The target is a coil containing protein from unclassified Caudoviricetes.

Target sequence: MSKEYTTEFVAGLLIRRQIRNALDCLIFRGEDITYHENRGWIDSTFTLKGNRTIVRAVFNTLQQHFE

Starting minibinder sequence: SEEEFRIAERLIERANAQWKAMYGAEEERLKRRFEKAMRKAKAGGEGAEEAAREAERLAEEKGRHRKAYLIYVIDTVKREKAKARQ

Modelled complex:
Amino acid sequence: MSKEYTTEFVAGLLIRRQIRNALDCLIFRGEDITYHENRGWIDSTFTLKGNRTIVRAVFNTLQQHFE
Amino acid sequence: SEEEFRIAERLIERANAQWKAMYGAEEERLKRRFEKAMRKAKAGGEGAEEAAREAERLAEEKGRHRKAYLIYVIDTVKREKAKARQ
């Protein structure tokens, strides 16, 4: 055990659906990650849990979203 | 361990850089086209409806790129970690 890692980030209205969709895709593929989304008015707080490498890869990559 | 974590973080950063080198220009092109279509749609003149449909199509394409990016990074890091165990 020992490998569960947790982190949080906030995503705005324009991108939170895309993030949700991408995370659902990873879970469907069987990656060791889960998430909880706390939806607010203008943004959502995402809590990611799972394998440290997977969670860190997702977190780091999402900070470089497309605009 | 902390050493294993540092190695994983370096692999993540490398994979991100490789993606940007391969597809960064394409992603920037998609962004510019999306912004242009959005401006036309908001302006409301002739062609605004077609611009709105183009913006929606481009938004979907941008979403596909974001997913492919995540998958690429994860697959690359997993492959490199498996190689290191040889």

All structures and binding outcomes here are computed predictions, with no experimental measurement behind them.

The first mutant changed binder lysine 62 to methionine, and the predicted verdict was greatly improved binding. Lys62, on the second helix, had made no steady contact with the target, and Met62 only grazed the target's Gln18. Removing a charge at the edge of the interface may have helped, but so light a contact does not explain so large a gain. This mutant became the parent sequence, the base for further mutation.

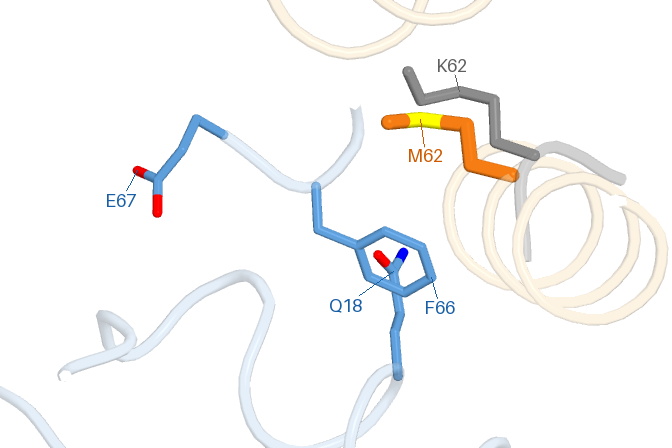
Lysine 62 to methionine, with the old side chain in gray, the new one in orange, and target Gln18, Phe66 and Glu67 in blue. These views use one predicted model apiece and draw its polar contacts as dashes; the text follows the consensus of the predictions, so the two can differ.

A mutant combining isoleucine 12 to methionine with lysine 78 to glutamate was compared with the parent sequence, and its predicted binding was far worse. Binder Ile12, on the first helix, had rested against target Arg56, Ala57 and Asn60, while Lys78, on the second, formed a salt bridge with target Glu31 and touched Ile54. The mutant could not be placed reliably on the target. Glutamate facing Glu31 would plausibly turn attraction into repulsion, but the two mutations were not separated, and neither was kept.

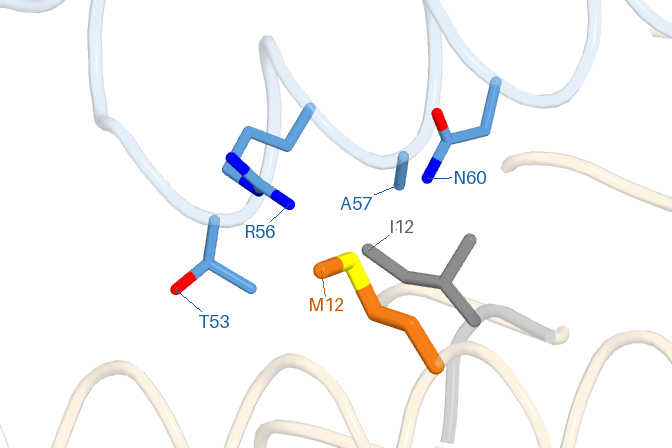
Isoleucine 12 to methionine, with target Thr53, Arg56, Ala57 and Asn60.

Relative to the parent sequence, lysine 67 to threonine with lysine 81 to leucine strengthened the modelled association. On the second helix, Thr67 lay against target Ala22 and Cys25 as the lysine had, while Leu81 replaced a hydrogen bond to target Thr53 with a faint contact. Binder Glu9 also lost its packing against target Arg56. The contacts offer no clear explanation, though these uncharged target residues may prefer uncharged neighbors. Both mutations were carried forward.

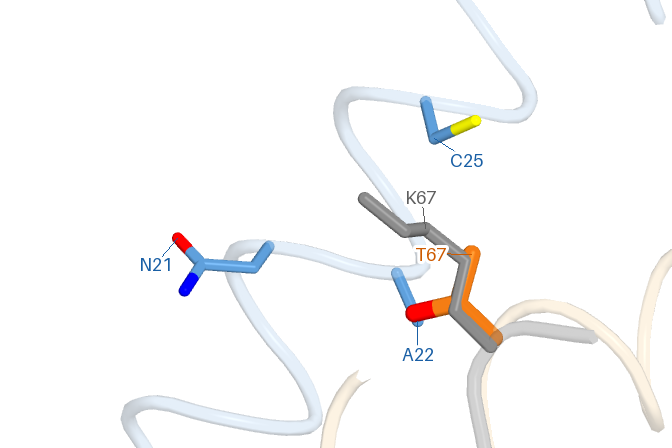
Lysine 67 to threonine, with target Asn21, Ala22 and Cys25.

The predicted effect of valine 77 to isoleucine with leucine 81 to glutamine was detrimental. Both positions still skimmed target Thr53, and the larger Ile77 also brushed Ala57. Elsewhere, binder Ile12 lost its packing against target Arg56, while binder Lys31 gained a salt bridge to target Glu67. These distant changes suggest a shift in how the binder sat, and the pair was dropped.

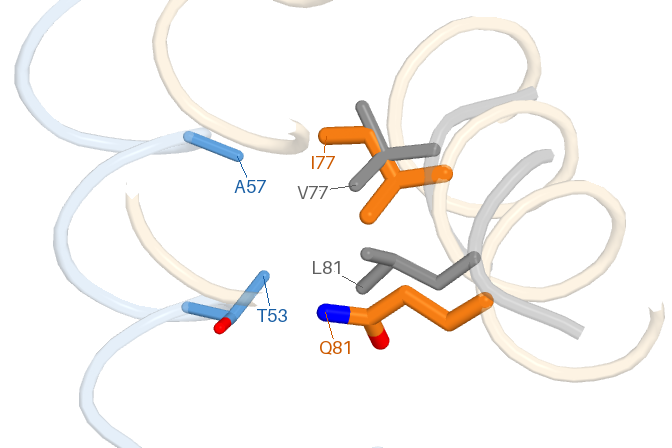
Valine 77 to isoleucine and leucine 81 to glutamine, with target Thr53 and Ala57.

The computed verdict on alanine 8 to asparagine was unchanged binding. The amide turned a marginal contact between the first helix and target Thr53 into a hydrogen bond, but binder Glu2 lost its salt bridge to target Arg52. Gain and loss may have cancelled, and Ala8 stayed.

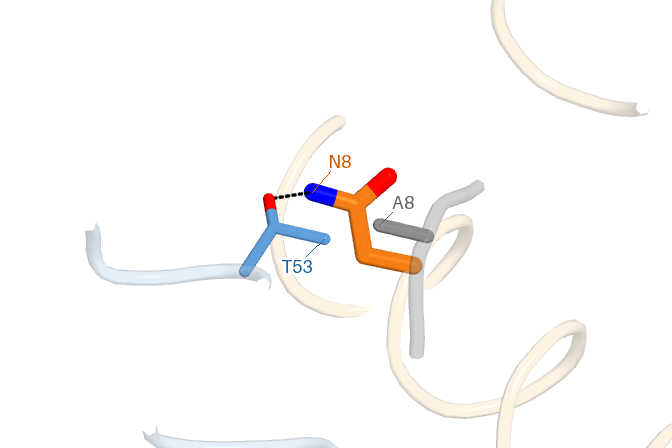
Alanine 8 to asparagine, with target Thr53.

When the isoleucine 12 to glutamate mutant was set against the parent sequence, its predicted binding was equivalent. Glu12 met the same target residues through different chemistry, forming a salt bridge with Arg56 and hydrogen bonds to Asn60 and the backbone of Ala57, against which it also packed. Binder Phe5 and Glu9 gained contacts nearby. The new bonds may only have repaid the cost of drawing a carboxylate out of water. Ile12 was retained.

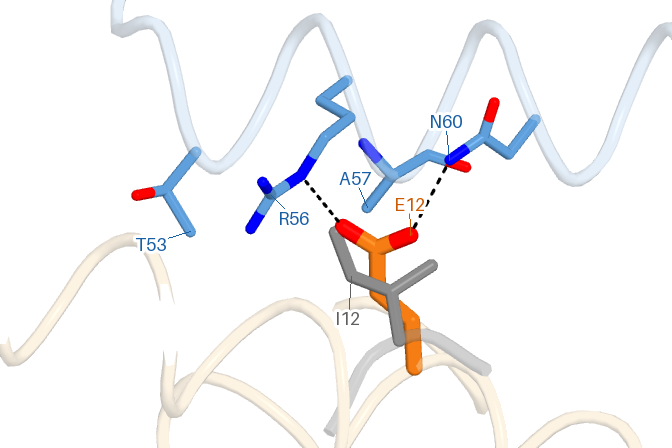
Isoleucine 12 to glutamate, with target Thr53, Arg56, Ala57 and Asn60.

Relative to the parent sequence, tyrosine 69 to arginine strengthened the predicted association. Tyr69, on the second helix, had leaned on target Thr61 and His65 and hydrogen-bonded to the latter; Arg69 kept only the Thr61 contact. Binder Asn16 now also packed against Thr61, and binder Arg66 gained target Leu62 while losing Phe66 and a bond to the His65 backbone. The benefit may therefore have come from the resettling of neighbors. Arg69 entered the parent sequence.

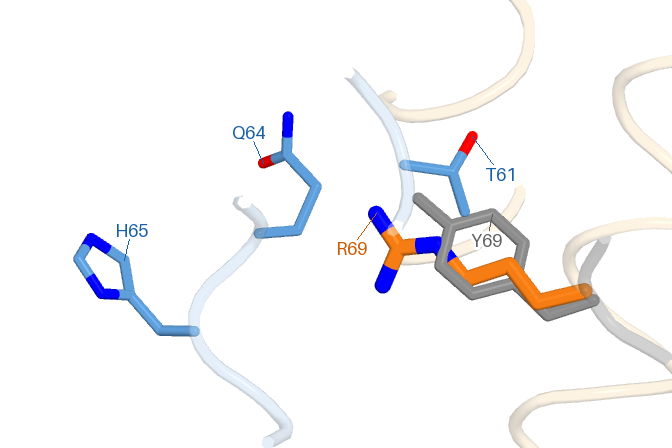
Tyrosine 69 to arginine, with target Thr61, Gln64 and His65.

The effect of aspartate 75 to glutamine on computed binding was neutral. Asp75, on the second helix, had paired with target Arg29 while lying near the like charge of target Glu31. Gln75 scarcely reached Arg29. An attraction and a repulsion were probably removed together, and the mutation was not adopted.

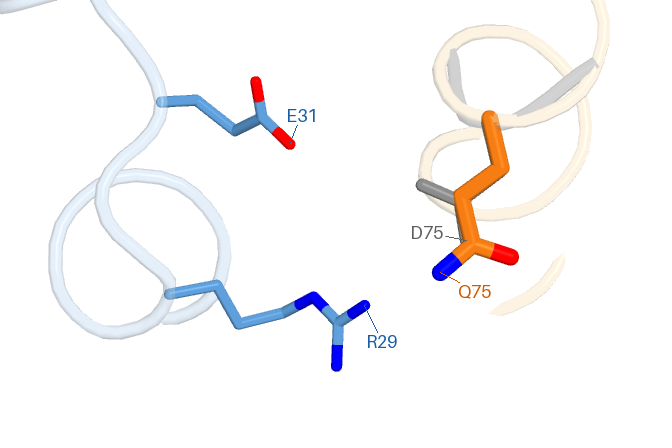
Aspartate 75 to glutamine, with target Arg29 and Glu31.

For arginine 66 to lysine, the predicted verdict was unchanged binding. Either side chain, projecting from the second helix, packed against target Gln18 and hydrogen-bonded to it, although lysine touched target His65 in place of Leu62. One long, positive residue apparently served as well as the other, and the parent sequence stood.

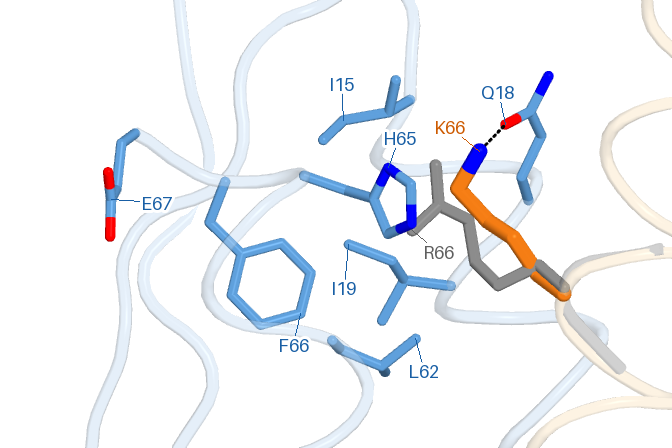
Arginine 66 to lysine, with target residues including Gln18, Leu62 and His65.

A mutant carrying asparagine 16 to serine and lysine 78 to arginine was predicted to bind worse than the parent sequence. Asn16, on the first helix, had hydrogen-bonded to target Thr61 and nestled against Thr61 and Gln64, whereas the shorter serine merely grazed target Asn60. Arg78 preserved the salt bridge to target Glu31 but brought its charge near target Arg29. Either the lost bond or the new repulsion could have been responsible, and both mutations were discarded.

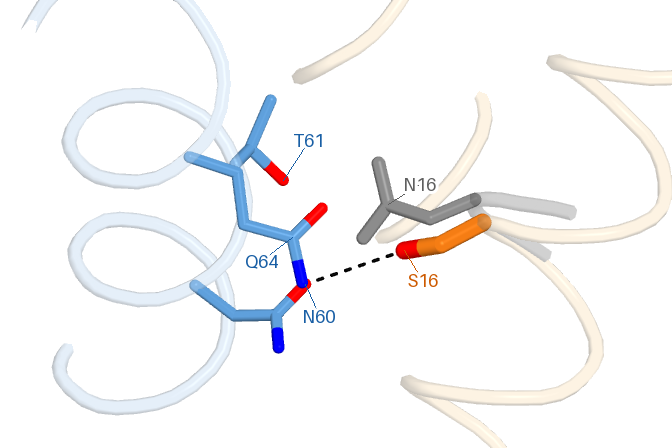
Asparagine 16 to serine, with target Asn60, Thr61 and Gln64.

Relative to the parent sequence, isoleucine 71 to valine did not alter the modelled association. This second-helix position lay against target Arg29 with either residue, suggesting that the extra carbon of isoleucine contributed little. Ile71 remained.

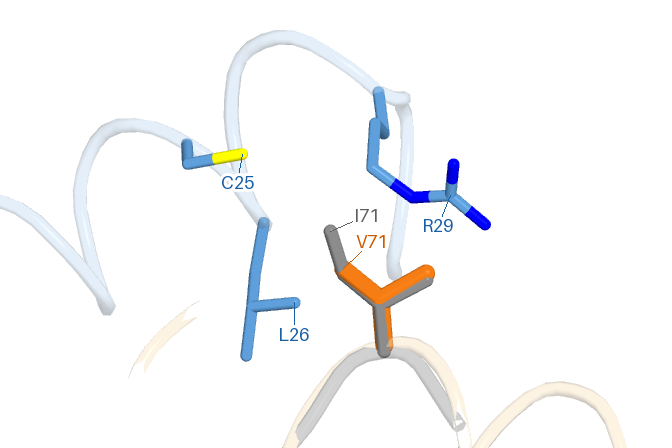
Isoleucine 71 to valine, with target Cys25, Leu26 and Arg29.

The predicted effect of leucine 70 to tyrosine with lysine 78 to tyrosine was severely detrimental. Leu70 had reached from the second helix into a largely nonpolar patch of target Leu26, Val58, Thr61 and Leu62, and Lys78 had paired with target Glu31. No dependable bound structure emerged for the mutant. A bulky phenol may not fit that patch, and Tyr78 could not supply the salt bridge, but their shares of the loss are unknown. Neither was kept.

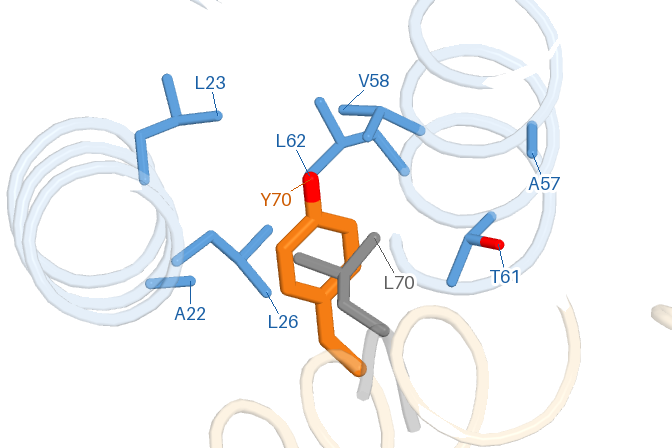
Leucine 70 to tyrosine, with target residues including Leu26, Val58, Thr61 and Leu62.

The computed verdict on isoleucine 12 to tryptophan with glutamate 27 to tryptophan was reduced binding. Trp12 kept the target neighbors of isoleucine and added Thr53, while position 27, further along the first helix, made no steady contact before or after. However, binder Glu9 lost its salt bridge to target Arg56, and binder Arg66 came away from target Leu62. The added bulk may have disturbed the surrounding fit, and the pair was set aside.

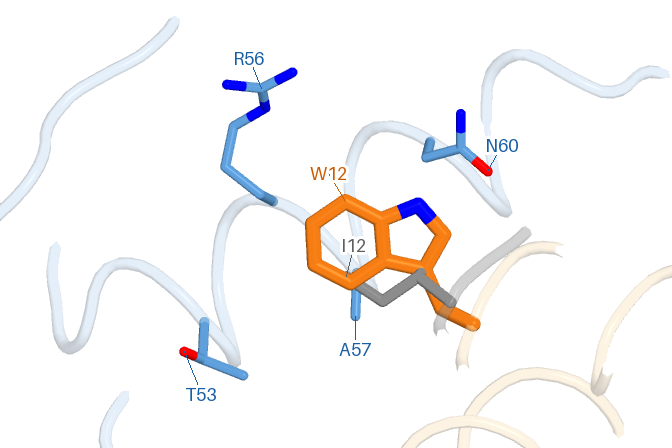
Isoleucine 12 to tryptophan, with target Thr53, Arg56, Ala57 and Asn60.

Isoleucine 12 to methionine was then compared on its own with the parent sequence, and its predicted binding was far worse. Met12 held on to target Arg56 and Ala57 but exchanged Asn60 for Thr53, and binder Asn16 lost both its hydrogen bond and its packing with target Thr61. Since glutamate had been tolerated here, fit seemed to matter more than hydrophobicity. This mutation could also have sufficed for the earlier loss alongside Glu78. Ile12 stayed.

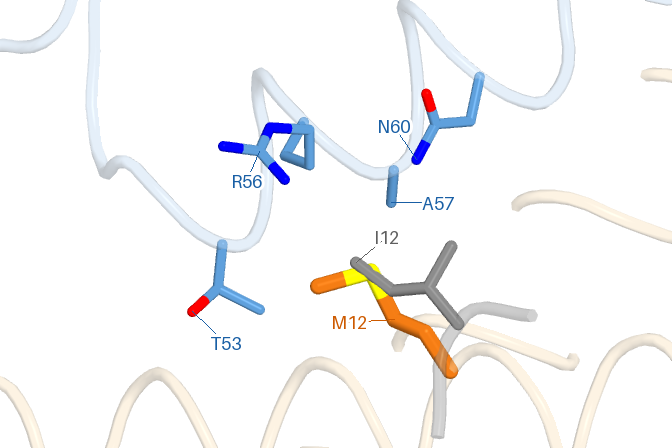
Isoleucine 12 to methionine, beside target Thr53, Arg56, Ala57 and Asn60.

Relative to the parent sequence, isoleucine 71 to tyrosine left the predicted association unaltered. The ring reached target Leu26 as well as Arg29, while binder Thr67 lost contact with target Ala22. Position 71 thus appeared to accept both smaller and larger side chains without benefit, and isoleucine was kept.

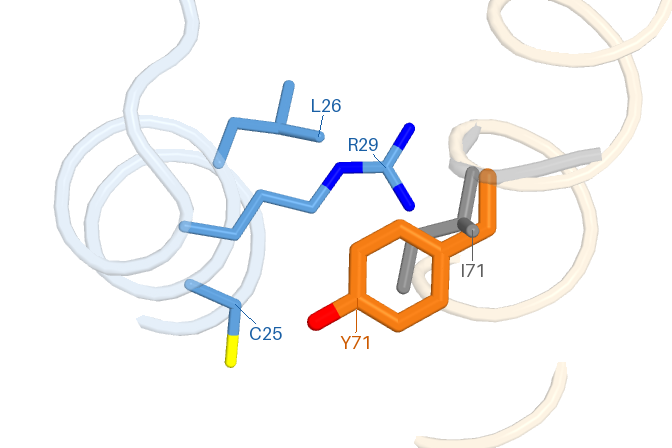
Isoleucine 71 to tyrosine, with target Cys25, Leu26 and Arg29.

The effect of glycine 63 to glutamate with lysine 78 to phenylalanine on modelled binding was strongly detrimental. Gly63, on the second helix, had lightly touched target Gln18, and the mutant's own placement was too uncertain to read. Glutamate may have crowded that spot, and phenylalanine had no charge to offer target Glu31. The pair was rejected, with neither mutation isolated as the cause.

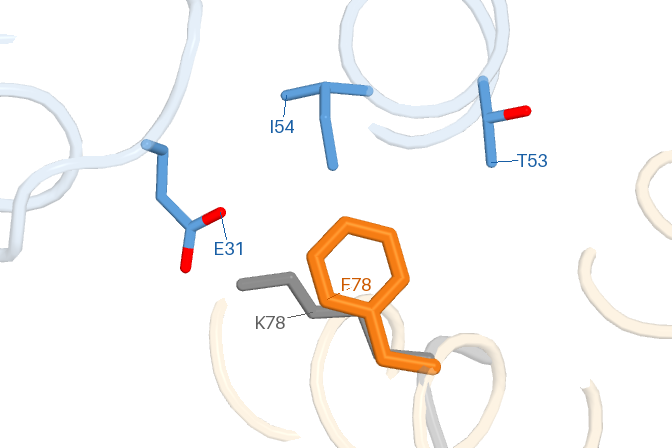
Lysine 78 to phenylalanine, laid onto the pose of the parent sequence, with target Glu31, Thr53 and Ile54.

The predicted verdict on glutamate 27 to tyrosine was unchanged binding. Where Glu27 had lacked a steady partner, Tyr27 lay against target His65 and hydrogen-bonded to it, and binder Lys20 gained a hydrogen bond to target Gln64. Such bonds may add little where water competes for the same groups. The parent sequence was left as it was.

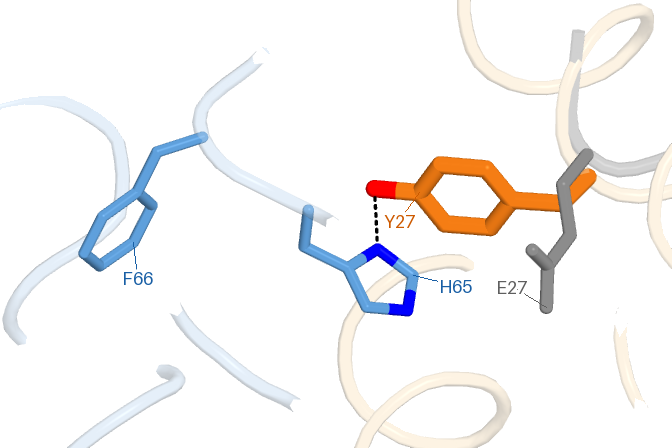
Glutamate 27 to tyrosine, with target His65 and Phe66.

A mutant joining glutamate 27 to tyrosine with arginine 66 to methionine was compared with the parent sequence, and its predicted binding was better. Tyr27 again engaged target His65. Met66 gave up the hydrogen bond to target Gln18 but still packed against Gln18 and Leu62, and added Ile19, His65 and Phe66. Binder Glu13 gained a hydrogen bond to target Gln64, while binder Ile12 drew away from target Asn60. Because Tyr27 alone had been neutral, the gain pointed to Met66, possibly with help from the tyrosine. A flexible, uncharged side chain probably suited this largely hydrophobic pocket better than arginine or lysine. Both mutations were kept.

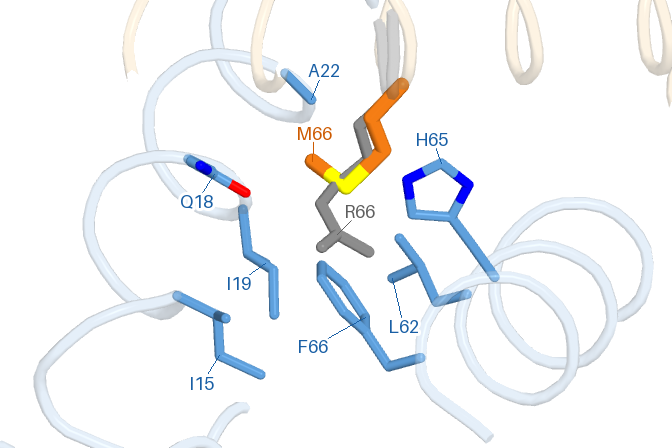
Arginine 66 to methionine, with target residues including Gln18, Ile19, Leu62, His65 and Phe66.

That mutant was the best design overall and was predicted to bind far better than the start. It carried Tyr27, Met62, Met66, Thr67, Arg69 and Leu81.

Final sequence: SEEEFRIAERLIERANAQWKAMYGAEYERLKRRFEKAMRKAKAGGEGAEEAAREAERLAEEMGRHMTARLIYVIDTVKRELAKARQ

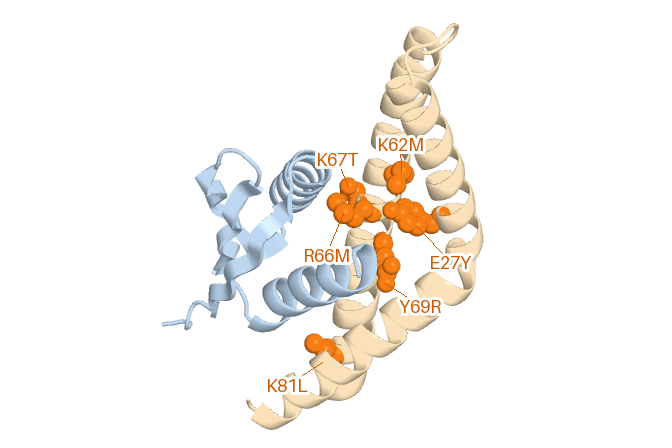
The whole final complex, with the target in pale blue, the binder in pale orange, and side chains that differ from the start as orange spheres.

The predictions favor a binder whose second helix presents a nonpolar core: methionine at 66 against target Ile19, Leu62 and Phe66, leucine at 70 against Leu26, Val58 and Leu62, and isoleucine at 74, never varied, against Leu26 and Ile54. Around this core they favor uncharged replacements for lysine, most strongly methionine at 62, and also threonine at 67 with leucine at 81 as a pair. Arginine is preferred to tyrosine at 69, whereas positions 71 and 75 appear tolerant.

On the binder's first helix, the predictions favor isoleucine or glutamate at 12, facing target Arg56 and Ala57, and probably asparagine at 16 for its bond to target Thr61. They also support keeping binder Lys78 opposite target Glu31, since every mutant lacking it fared worse, although each carried a second mutation. They argue clearly against methionine at 12 and, on the weaker evidence of paired mutations, against tryptophan at 12, serine at 16, glutamate at 63, tyrosine at 70, and isoleucine at 77 with glutamine at 81.